User: A tryptophan stands out on a loop of my target, a RidA family protein from Actinomycetes. How does this nanobody meet it?

Target: MSGQIARLGDGTAVAPGDLAGQVAQALRNTGRALAGADASFEDVVRLTFYVTDWAPEKIGPFMAGIESVVEELGLPWPLPPASLIGVDYLFEPDVLVELEATAIAQ

Starting nanobody: QVQLVESGGGMVQPGGSLRLSCAASGFTHPPVLSSWVRRAPGKGPEWVSTISGDSSFISYADSVKGRFTISRDNAKNTLYLQMNSLKPEDTALYYCATFTRHRGILNLHWGQGTQVTVSS

Computed backbone of the complex, before any changes:
């Protein structure tokens, strides 16, 4: 899966400055990309989050973003194996998080 | 392989107390952040509290501030949640979650959860 960020299909930015909102939207976009490949989050074996300027204080907003879409997207709970990588910068200045999902269709 | 096992759940009357434990094994690197997350029946998960590996950072959700205390015992690789003044709204399956650091990457691990039920 290509990395997903908080953009709508028309490129409109979602939740500028709001890590929780961007995590939620990146997960929504990931769900749509999976569905386009005839897959779902049940097929995901790893989630990797790239978060700009990571610090421990961001754990609350980060988790809140995931939690806000669990029921909406039918996310497996607990989540599949996940990693978080702190980075200095993502491709767009307003992007706080990029999400990459690895799925195995069986 | 990393394993997290929660315990200490049970049934309690409103106003009561419980202490949850999360025993960790299989770690080759100490946790850098540990959290409690709960899921009430029919609801999505809700973050409760986080503590850093050296206990220098501690944070609570507003709904539990002043009632819950997170702590850790690094010699026992165990995370705790002391829950006082329990309310029916605290009824949930409580999971521990932990991030371990390896080569700059934080890897998230979950336990299976322990049930807390607060009812008259």
């Amino acid at each position: 899966m290509s990395g997903q960020i908080a953009r709508l299909g028309d490129g409109t930015a979602v939740a500028p400055g709001d890590l929780a909102g961007q995590v939620a939207q990146a997960l929504r976009n990931t769900g749509r990309a999976l569905a386009g490949a005839d897959a779902s989050f049940e097929d995901v074996v790893r989630l990797t989050f790239y978060v700009t300027d990571w610090a421990p204080e961001k754990i609350g907003p980060f988790m809140a973003g995931i939690e806000s879409v669990v029921e909406e997207l039918g996310l497996p709970w607990p989540l599949p194996p996940a990693s978080l990588i702190g980075v200095d910068y993502l491709f767009e200045p307003d992007v706080l998080v990029e999400l990459e999902a690895t799925a195995i269709a069986q | 392989q990393v394993q997290l096992v929660e315990s200490g759940g049970g049934m309690v009357q409103p106003g009561g107390s419980l202490r949850l434990s999360c025993a960790a094994s299989g770690f080759t690197h100490p946790p850098v952040l540990s959290s409690w997350v709960r899921r009430a029946p029919g609801k999505g998960p809700e973050w409760v509290s986080t503590i850093s590996g050296d206990s220098s950072f501690i944070s609570y959700a507003d709904s539990v501030k002043g009632r819950f205390t997170i702590s850790r015992d690094n010699a026992k690789n165990t995370l705790y949640l002391q829950m006082n003044s329990l309310k029916p709204e605290d009824t949930a399956l409580y999971y521990c979650a932990t991030f371990t650091r390896h080569r700059g990457i934080l890897n998230l691990h979950w336990g299976q959860g322990t049930q807390v039920t607060v009812s008259s």

Reply: That is target W77, numbering each chain sequentially rather than by an antibody scheme. The binder's framework residues R39, P45, Y95 and W110 gather around it. Binder L33, W47, T50 and F57 cover a helical stretch from target P56 to M63, while CDR3 pairs with a target strand through backbone hydrogen bonds to A82 and L84. All structures and effects on binding here are computed, not measured. Each round mutates the reference, meaning the best design so far, and is judged against it.

User: What does L to W at position 106 do?

Reply: The modelled interface is essentially unchanged. In this CDR3 position, tryptophan keeps leucine's contacts with target W54 and L84 and its backbone hydrogen bond to L84, so extra bulk seems to add nothing.

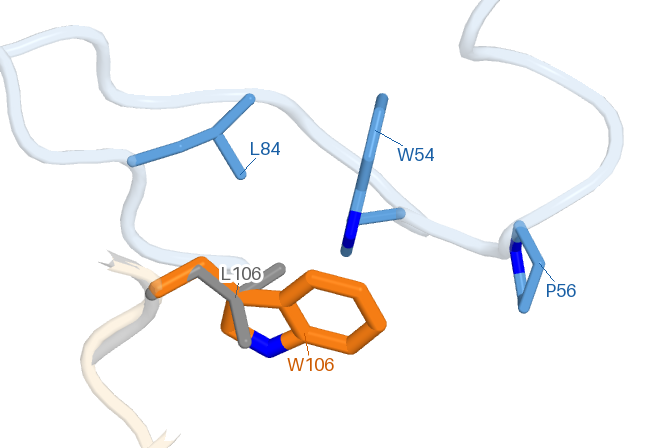
L to W at position 106, with the old side chain gray, the new one orange, and target W54, P56 and L84 blue. Each close-up shows one of several predicted models, with close polar atoms joined by dashes; the description keeps to bonds found in a majority of the models.

User: And N to D at position 107?

Reply: The modelled interface holds level. Either side chain hydrogen-bonds from CDR3 to target S83, which suggests that an amide and a similarly sized carboxylate serve equally well.

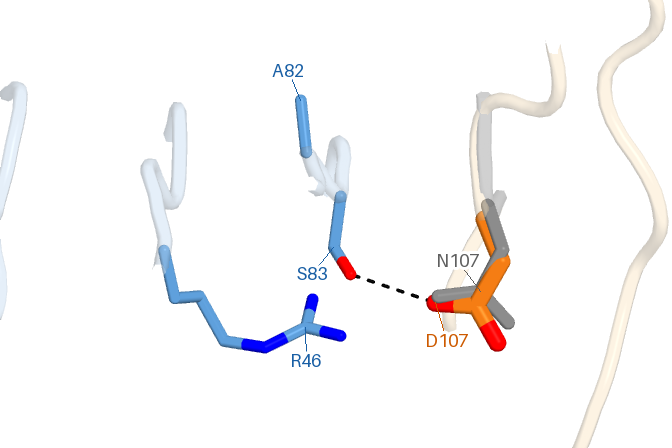
N to D at position 107, beside target R46, A82 and S83.

User: In CDR1, what about L to Y at position 33?

Reply: This leaves the modelled interface much as it is. Tyrosine rests against target P56 and I59 just as leucine does, its ring apparently offering comparable nonpolar surface.

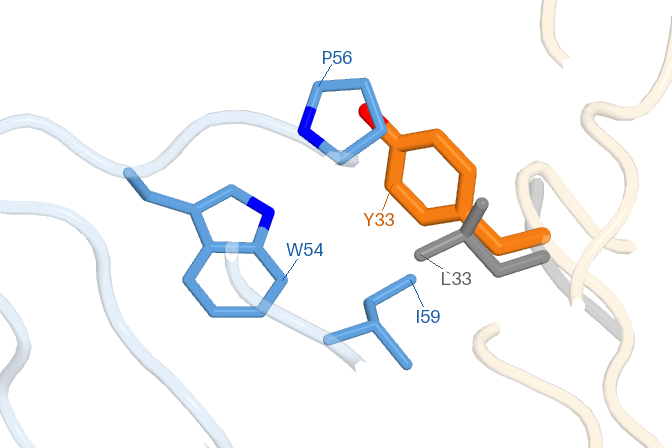
L to Y at position 33, with target W54, P56 and I59.

User: How does L to Y at position 108 fare?

Reply: The modelled interface deteriorates. This CDR3 residue retains its packing and backbone bond with target A82 and now reaches M63. Elsewhere, binder E46 replaces P45 against target E67, and binder F99 meets target L84. The larger ring may be nudging the binder into a poorer fit despite the added contacts.

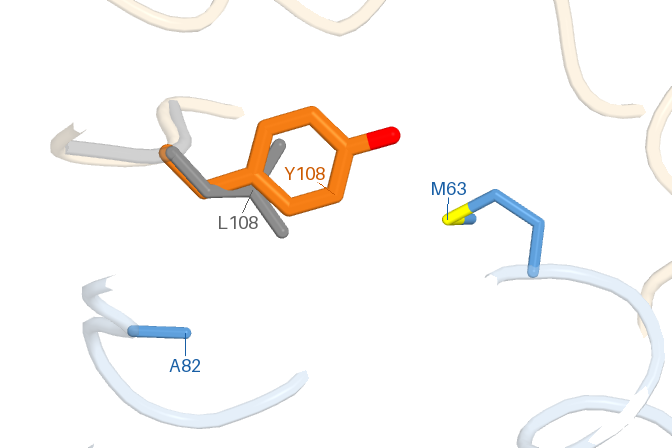
L to Y at position 108, near target M63 and A82.

User: What happens with L to R at position 106?

Reply: The modelled interface improves, and this variant becomes the reference. Arginine preserves the contacts with target W54 and L84, backbone bond included, while binder F99 shifts from target I59 to L84. Its long stem can plausibly pack like leucine while its charged tip stays solvated, though the cause of the gain is uncertain.

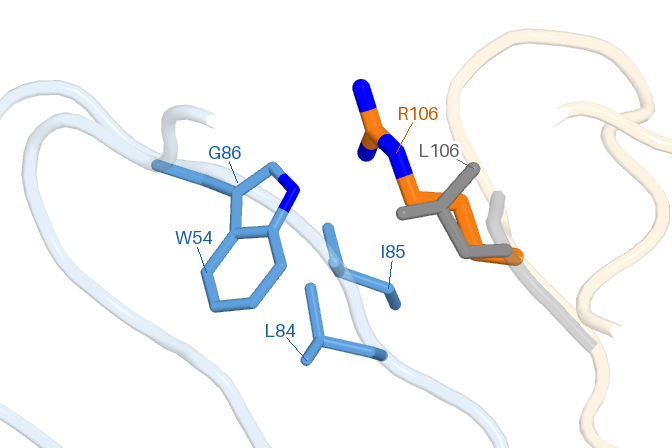
L to R at position 106, with target W54, L84, I85 and G86.

User: What about G to A at position 104?

Reply: There is no appreciable change in the modelled interface. Both residues only graze target L84, I85 and G86 from CDR3, so the added methyl seems to find little to grip.

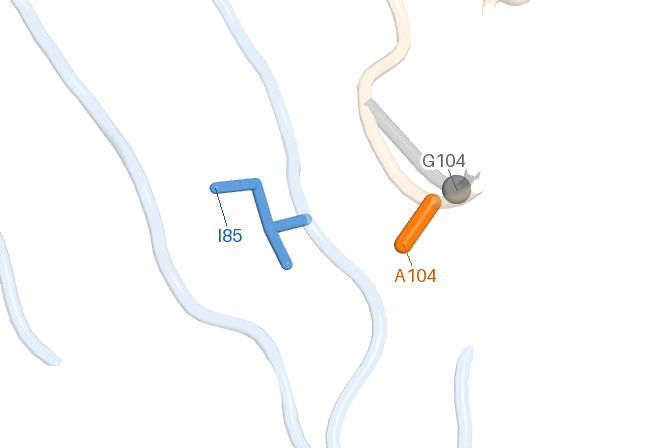
G to A at position 104, near target I85.

User: And L to W at position 108?

Reply: The modelled interface deteriorates sharply. Leucine sits against target A82 and bonds to its backbone, whereas with tryptophan the binder cannot be placed reliably. Together with the tyrosine result, this suggests too little room for a large aromatic ring.

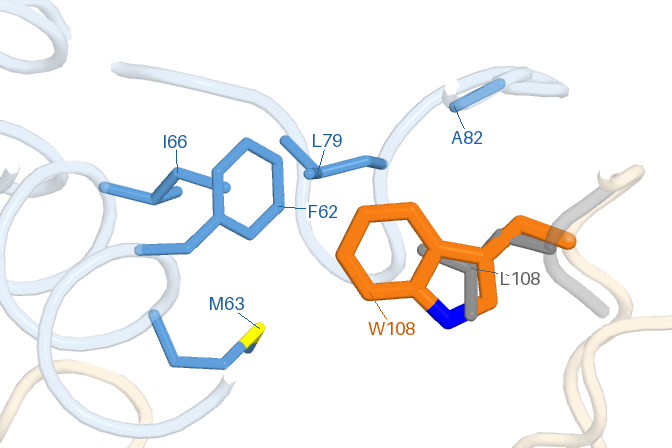
L to W at position 108, with target F62, M63, I66, L79 and A82.

User: What comes of H to G at position 29?

Reply: It makes the modelled interface deteriorate. Neither residue at this CDR1 position touches the target consistently, and a contact gained between binder L33 and target I59 does not explain the decline. Glycine might make the loop too flexible.

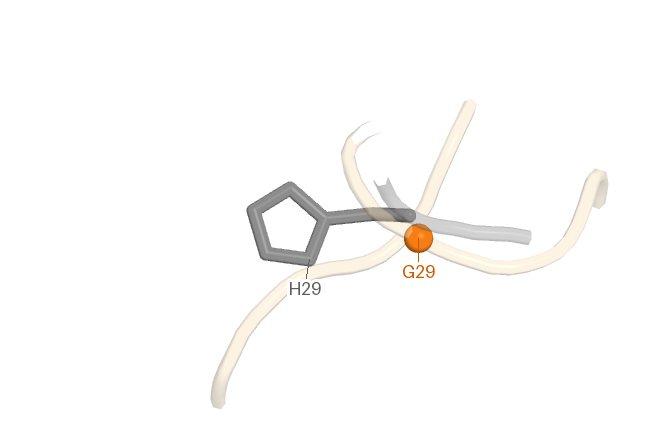
H to G at position 29, with no target residue close enough to draw.

User: How about R to K at position 101?

Reply: The modelled interface improves, so K101 joins R106 in the reference. Both side chains are positive, and neither keeps hold of the target from this CDR3 position. The contacts leave the gain unexplained.

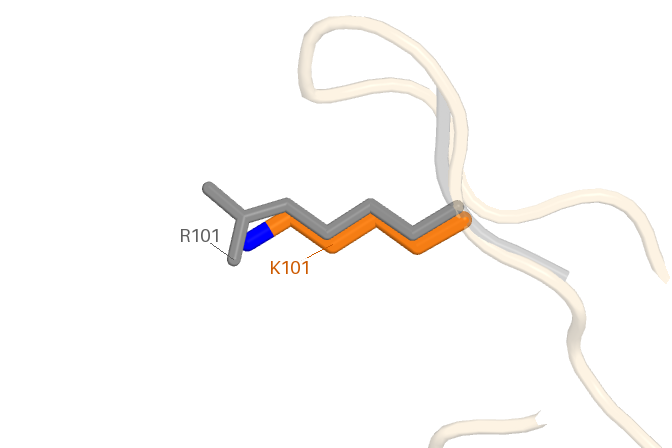
R to K at position 101, with no target residue within drawing range.

User: What does S to M at position 35 give?

Reply: With this mutation the modelled interface improves, and M35 is carried forward. Serine only brushes target I59, but methionine extends from CDR1 to lie against both I59 and M63. Binder W47 also gains contact with target I59. A flexible, nonpolar chain probably fills space beside the helix that serine leaves open.

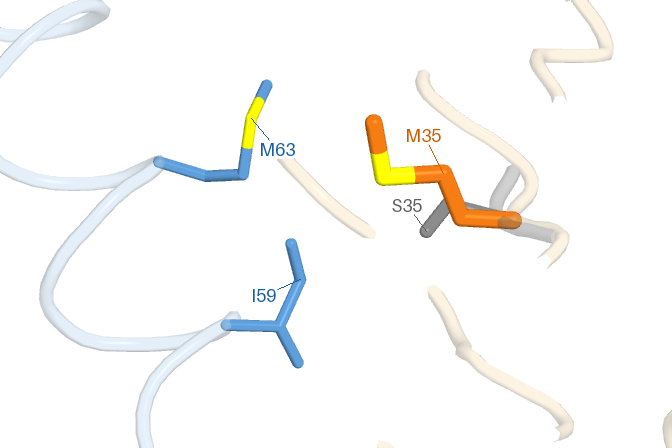
S to M at position 35, facing target I59 and M63.

User: In CDR2, what about F to N at position 57?

Reply: The modelled interface deteriorates. Phenylalanine's packing against target P56 and E57 gives way to a hydrogen bond with E57, and binder W47 loses target I59. The polar bond apparently cannot make up for the ring's broad surface.

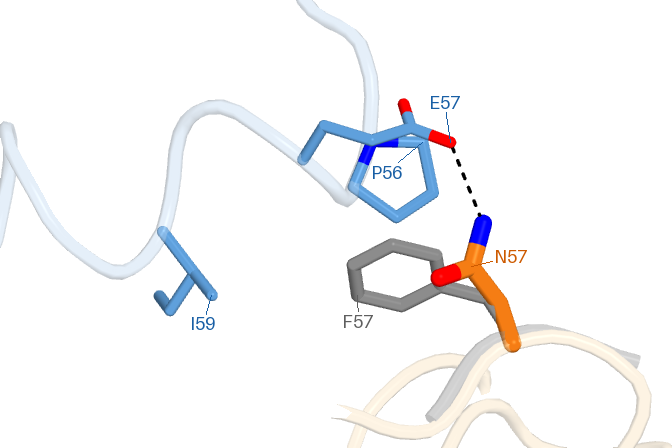
F to N at position 57, with target P56, E57 and I59.

User: And R to E at position 106?

Reply: In this round the modelled interface deteriorates. Glutamate keeps the backbone bond and packing with target L84 but loses W54, and binder F99 parts from target L84. A shorter, negative side chain is probably a poorer partner for tryptophan's electron-rich ring.

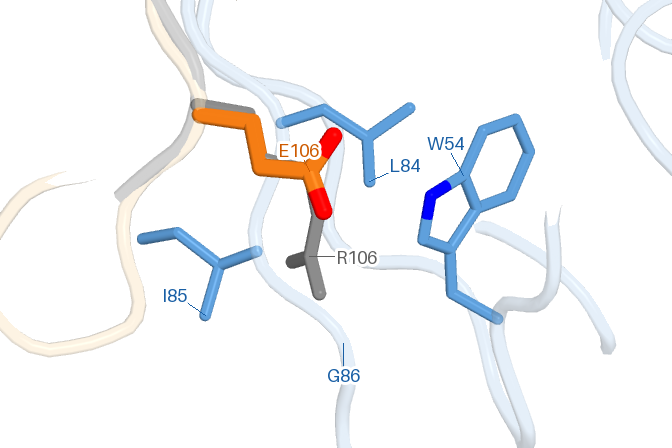
R to E at position 106, beside target W54, L84, I85 and G86.

User: What about R to F at position 106?

Reply: The modelled interface deteriorates here too. Phenylalanine maintains the contacts with target W54 and L84 and the backbone bond, yet binder W47 loses target G60 and binder F99 loses target L84. Since leucine also trails arginine, and tryptophan only matches leucine, nonpolar packing alone seems not to supply all that arginine does.

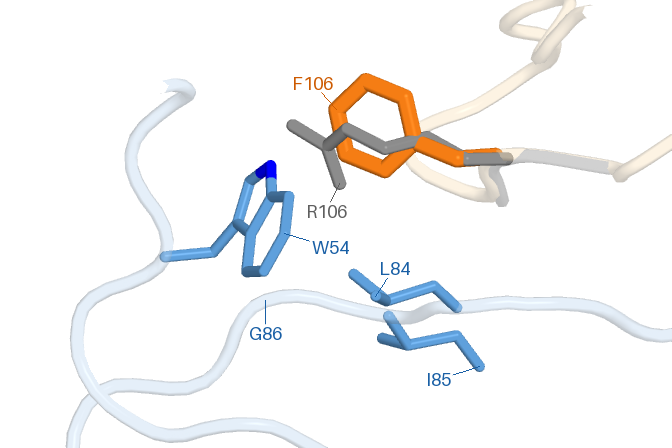
R to F at position 106, near target W54, L84, I85 and G86.

User: How does G to L at position 104 turn out?

Reply: The modelled interface stays about the same, and the reference keeps glycine. Even leucine merely skims target L84, I85 and G86, suggesting that side chains here lie mostly outside the interface.

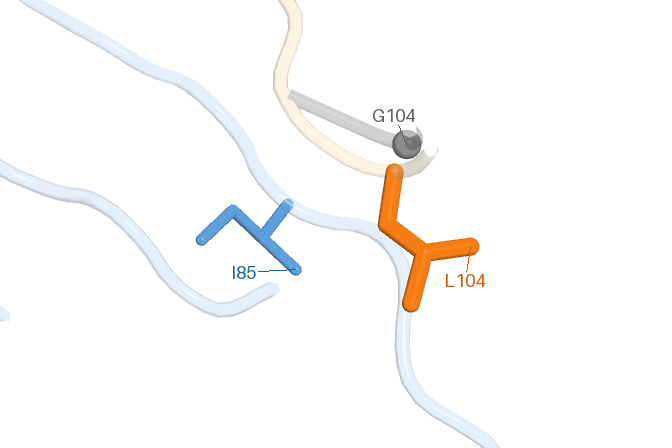
G to L at position 104, beside target I85.

User: What follows from F to A at position 57?

Reply: The modelled interface deteriorates. Alanine has no lasting contact where phenylalanine covers target P56 and E57, and binder W47 loses target I59 and G60. As with asparagine, removing the ring seems to loosen neighboring packing along the helix.

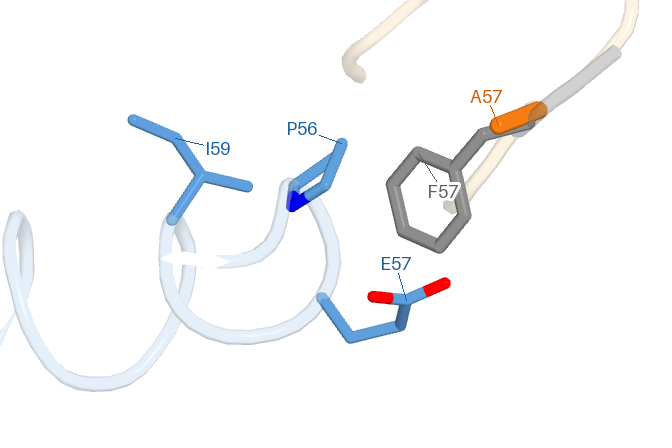
F to A at position 57, with target P56, E57 and I59.

User: And L to R at position 33?

Reply: The modelled interface deteriorates severely. Leucine leans on target I59, but the arginine variant yields no dependable arrangement of the complex. Because tyrosine is tolerated here, placing a charge against a nonpolar patch is a likelier problem than size.

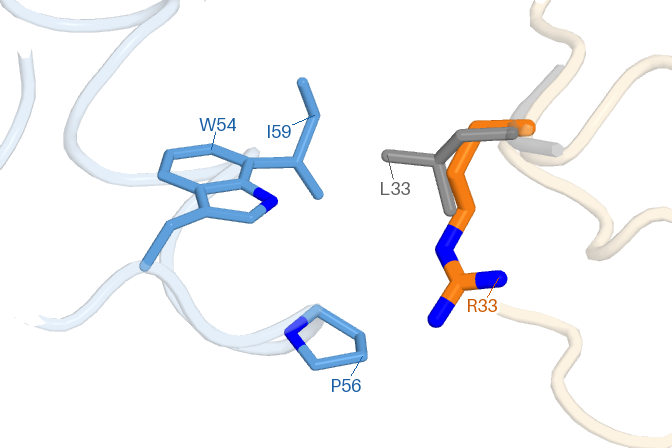
L to R at position 33, near target W54, P56 and I59.

User: What does I to D at position 105 do?

Reply: The modelled interface deteriorates by a wide margin. Like isoleucine, aspartate touches target I85 from CDR3, and binder N107 even gains a hydrogen bond to target R46. The likely cost is chemical: a carboxylate pressed against a hydrocarbon side chain gives up water without receiving a polar partner.

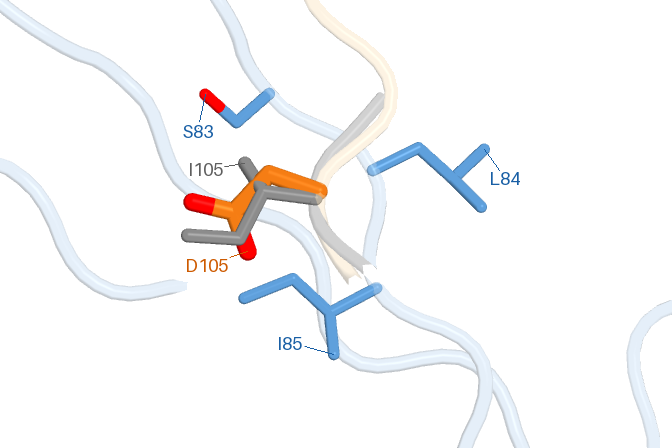
I to D at position 105, alongside target S83, L84 and I85.

User: How about M to Y at position 35?

Reply: The modelled interface deteriorates greatly. Tyrosine keeps methionine's contact with target M63 but not with I59, and binder W47 comes away from target I59, G60 and M63. The rigid ring may wedge apart surfaces between which methionine can bend.

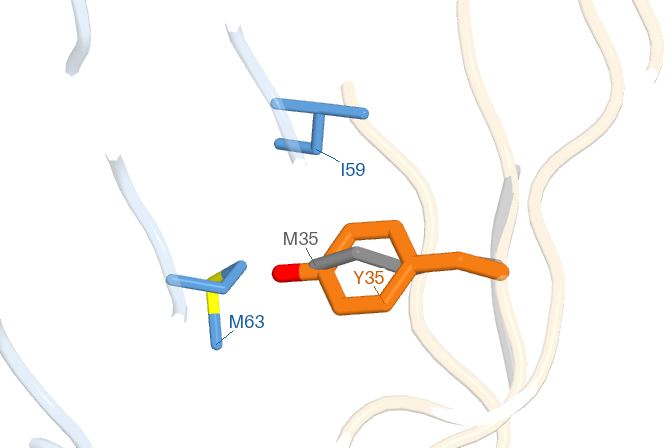
M to Y at position 35, facing target I59 and M63.

User: Which design comes out best overall?

Reply: The one combining L to R at position 106, R to K at position 101 and S to M at position 35. Its modelled interface improves greatly over the starting design's and is predicted with confidence.

Its sequence: QVQLVESGGGMVQPGGSLRLSCAASGFTHPPVLSMWVRRAPGKGPEWVSTISGDSSFISYADSVKGRFTISRDNAKNTLYLQMNSLKPEDTALYYCATFTKHRGIRNLHWGQGTQVTVSS

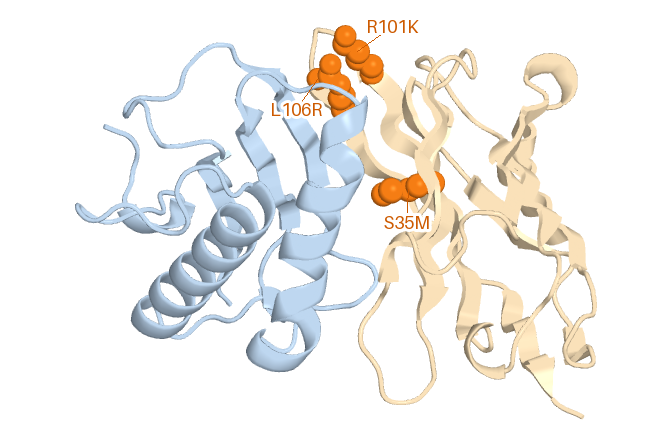
The whole final complex, with the target pale blue, the binder pale orange and the side chains that differ from the start as orange spheres.

User: So what does this target want from a binder?

Reply: The predictions favor largely nonpolar packing joined to backbone pairing. Along the target strand, binder positions 106 and 108 supply the backbone bonds. Arginine is preferred at 106, beside target W54, and leucine at 108. Nonpolar I105 suits target I85, and either asparagine or aspartate at binder position 107 can bond to target S83.

Over the target helix, the predictions favor flexible methionine at binder position 35, phenylalanine's ring at 57, and uncharged leucine or tyrosine at 33, with binder W47 seated against target I59, G60 and M63. Binder R39, P45, Y95 and W110 enclose target W77, although no mutation tests them. Away from direct contact, binder K101 and H29 are preferred for unclear reasons, while position 104 accepts glycine, alanine or leucine alike.

The predictions argue against large aromatics at binder positions 35 and 108, positive charge at 33, negative charge at 105 or 106, phenylalanine in place of R106, small side chains at 57 and glycine at 29.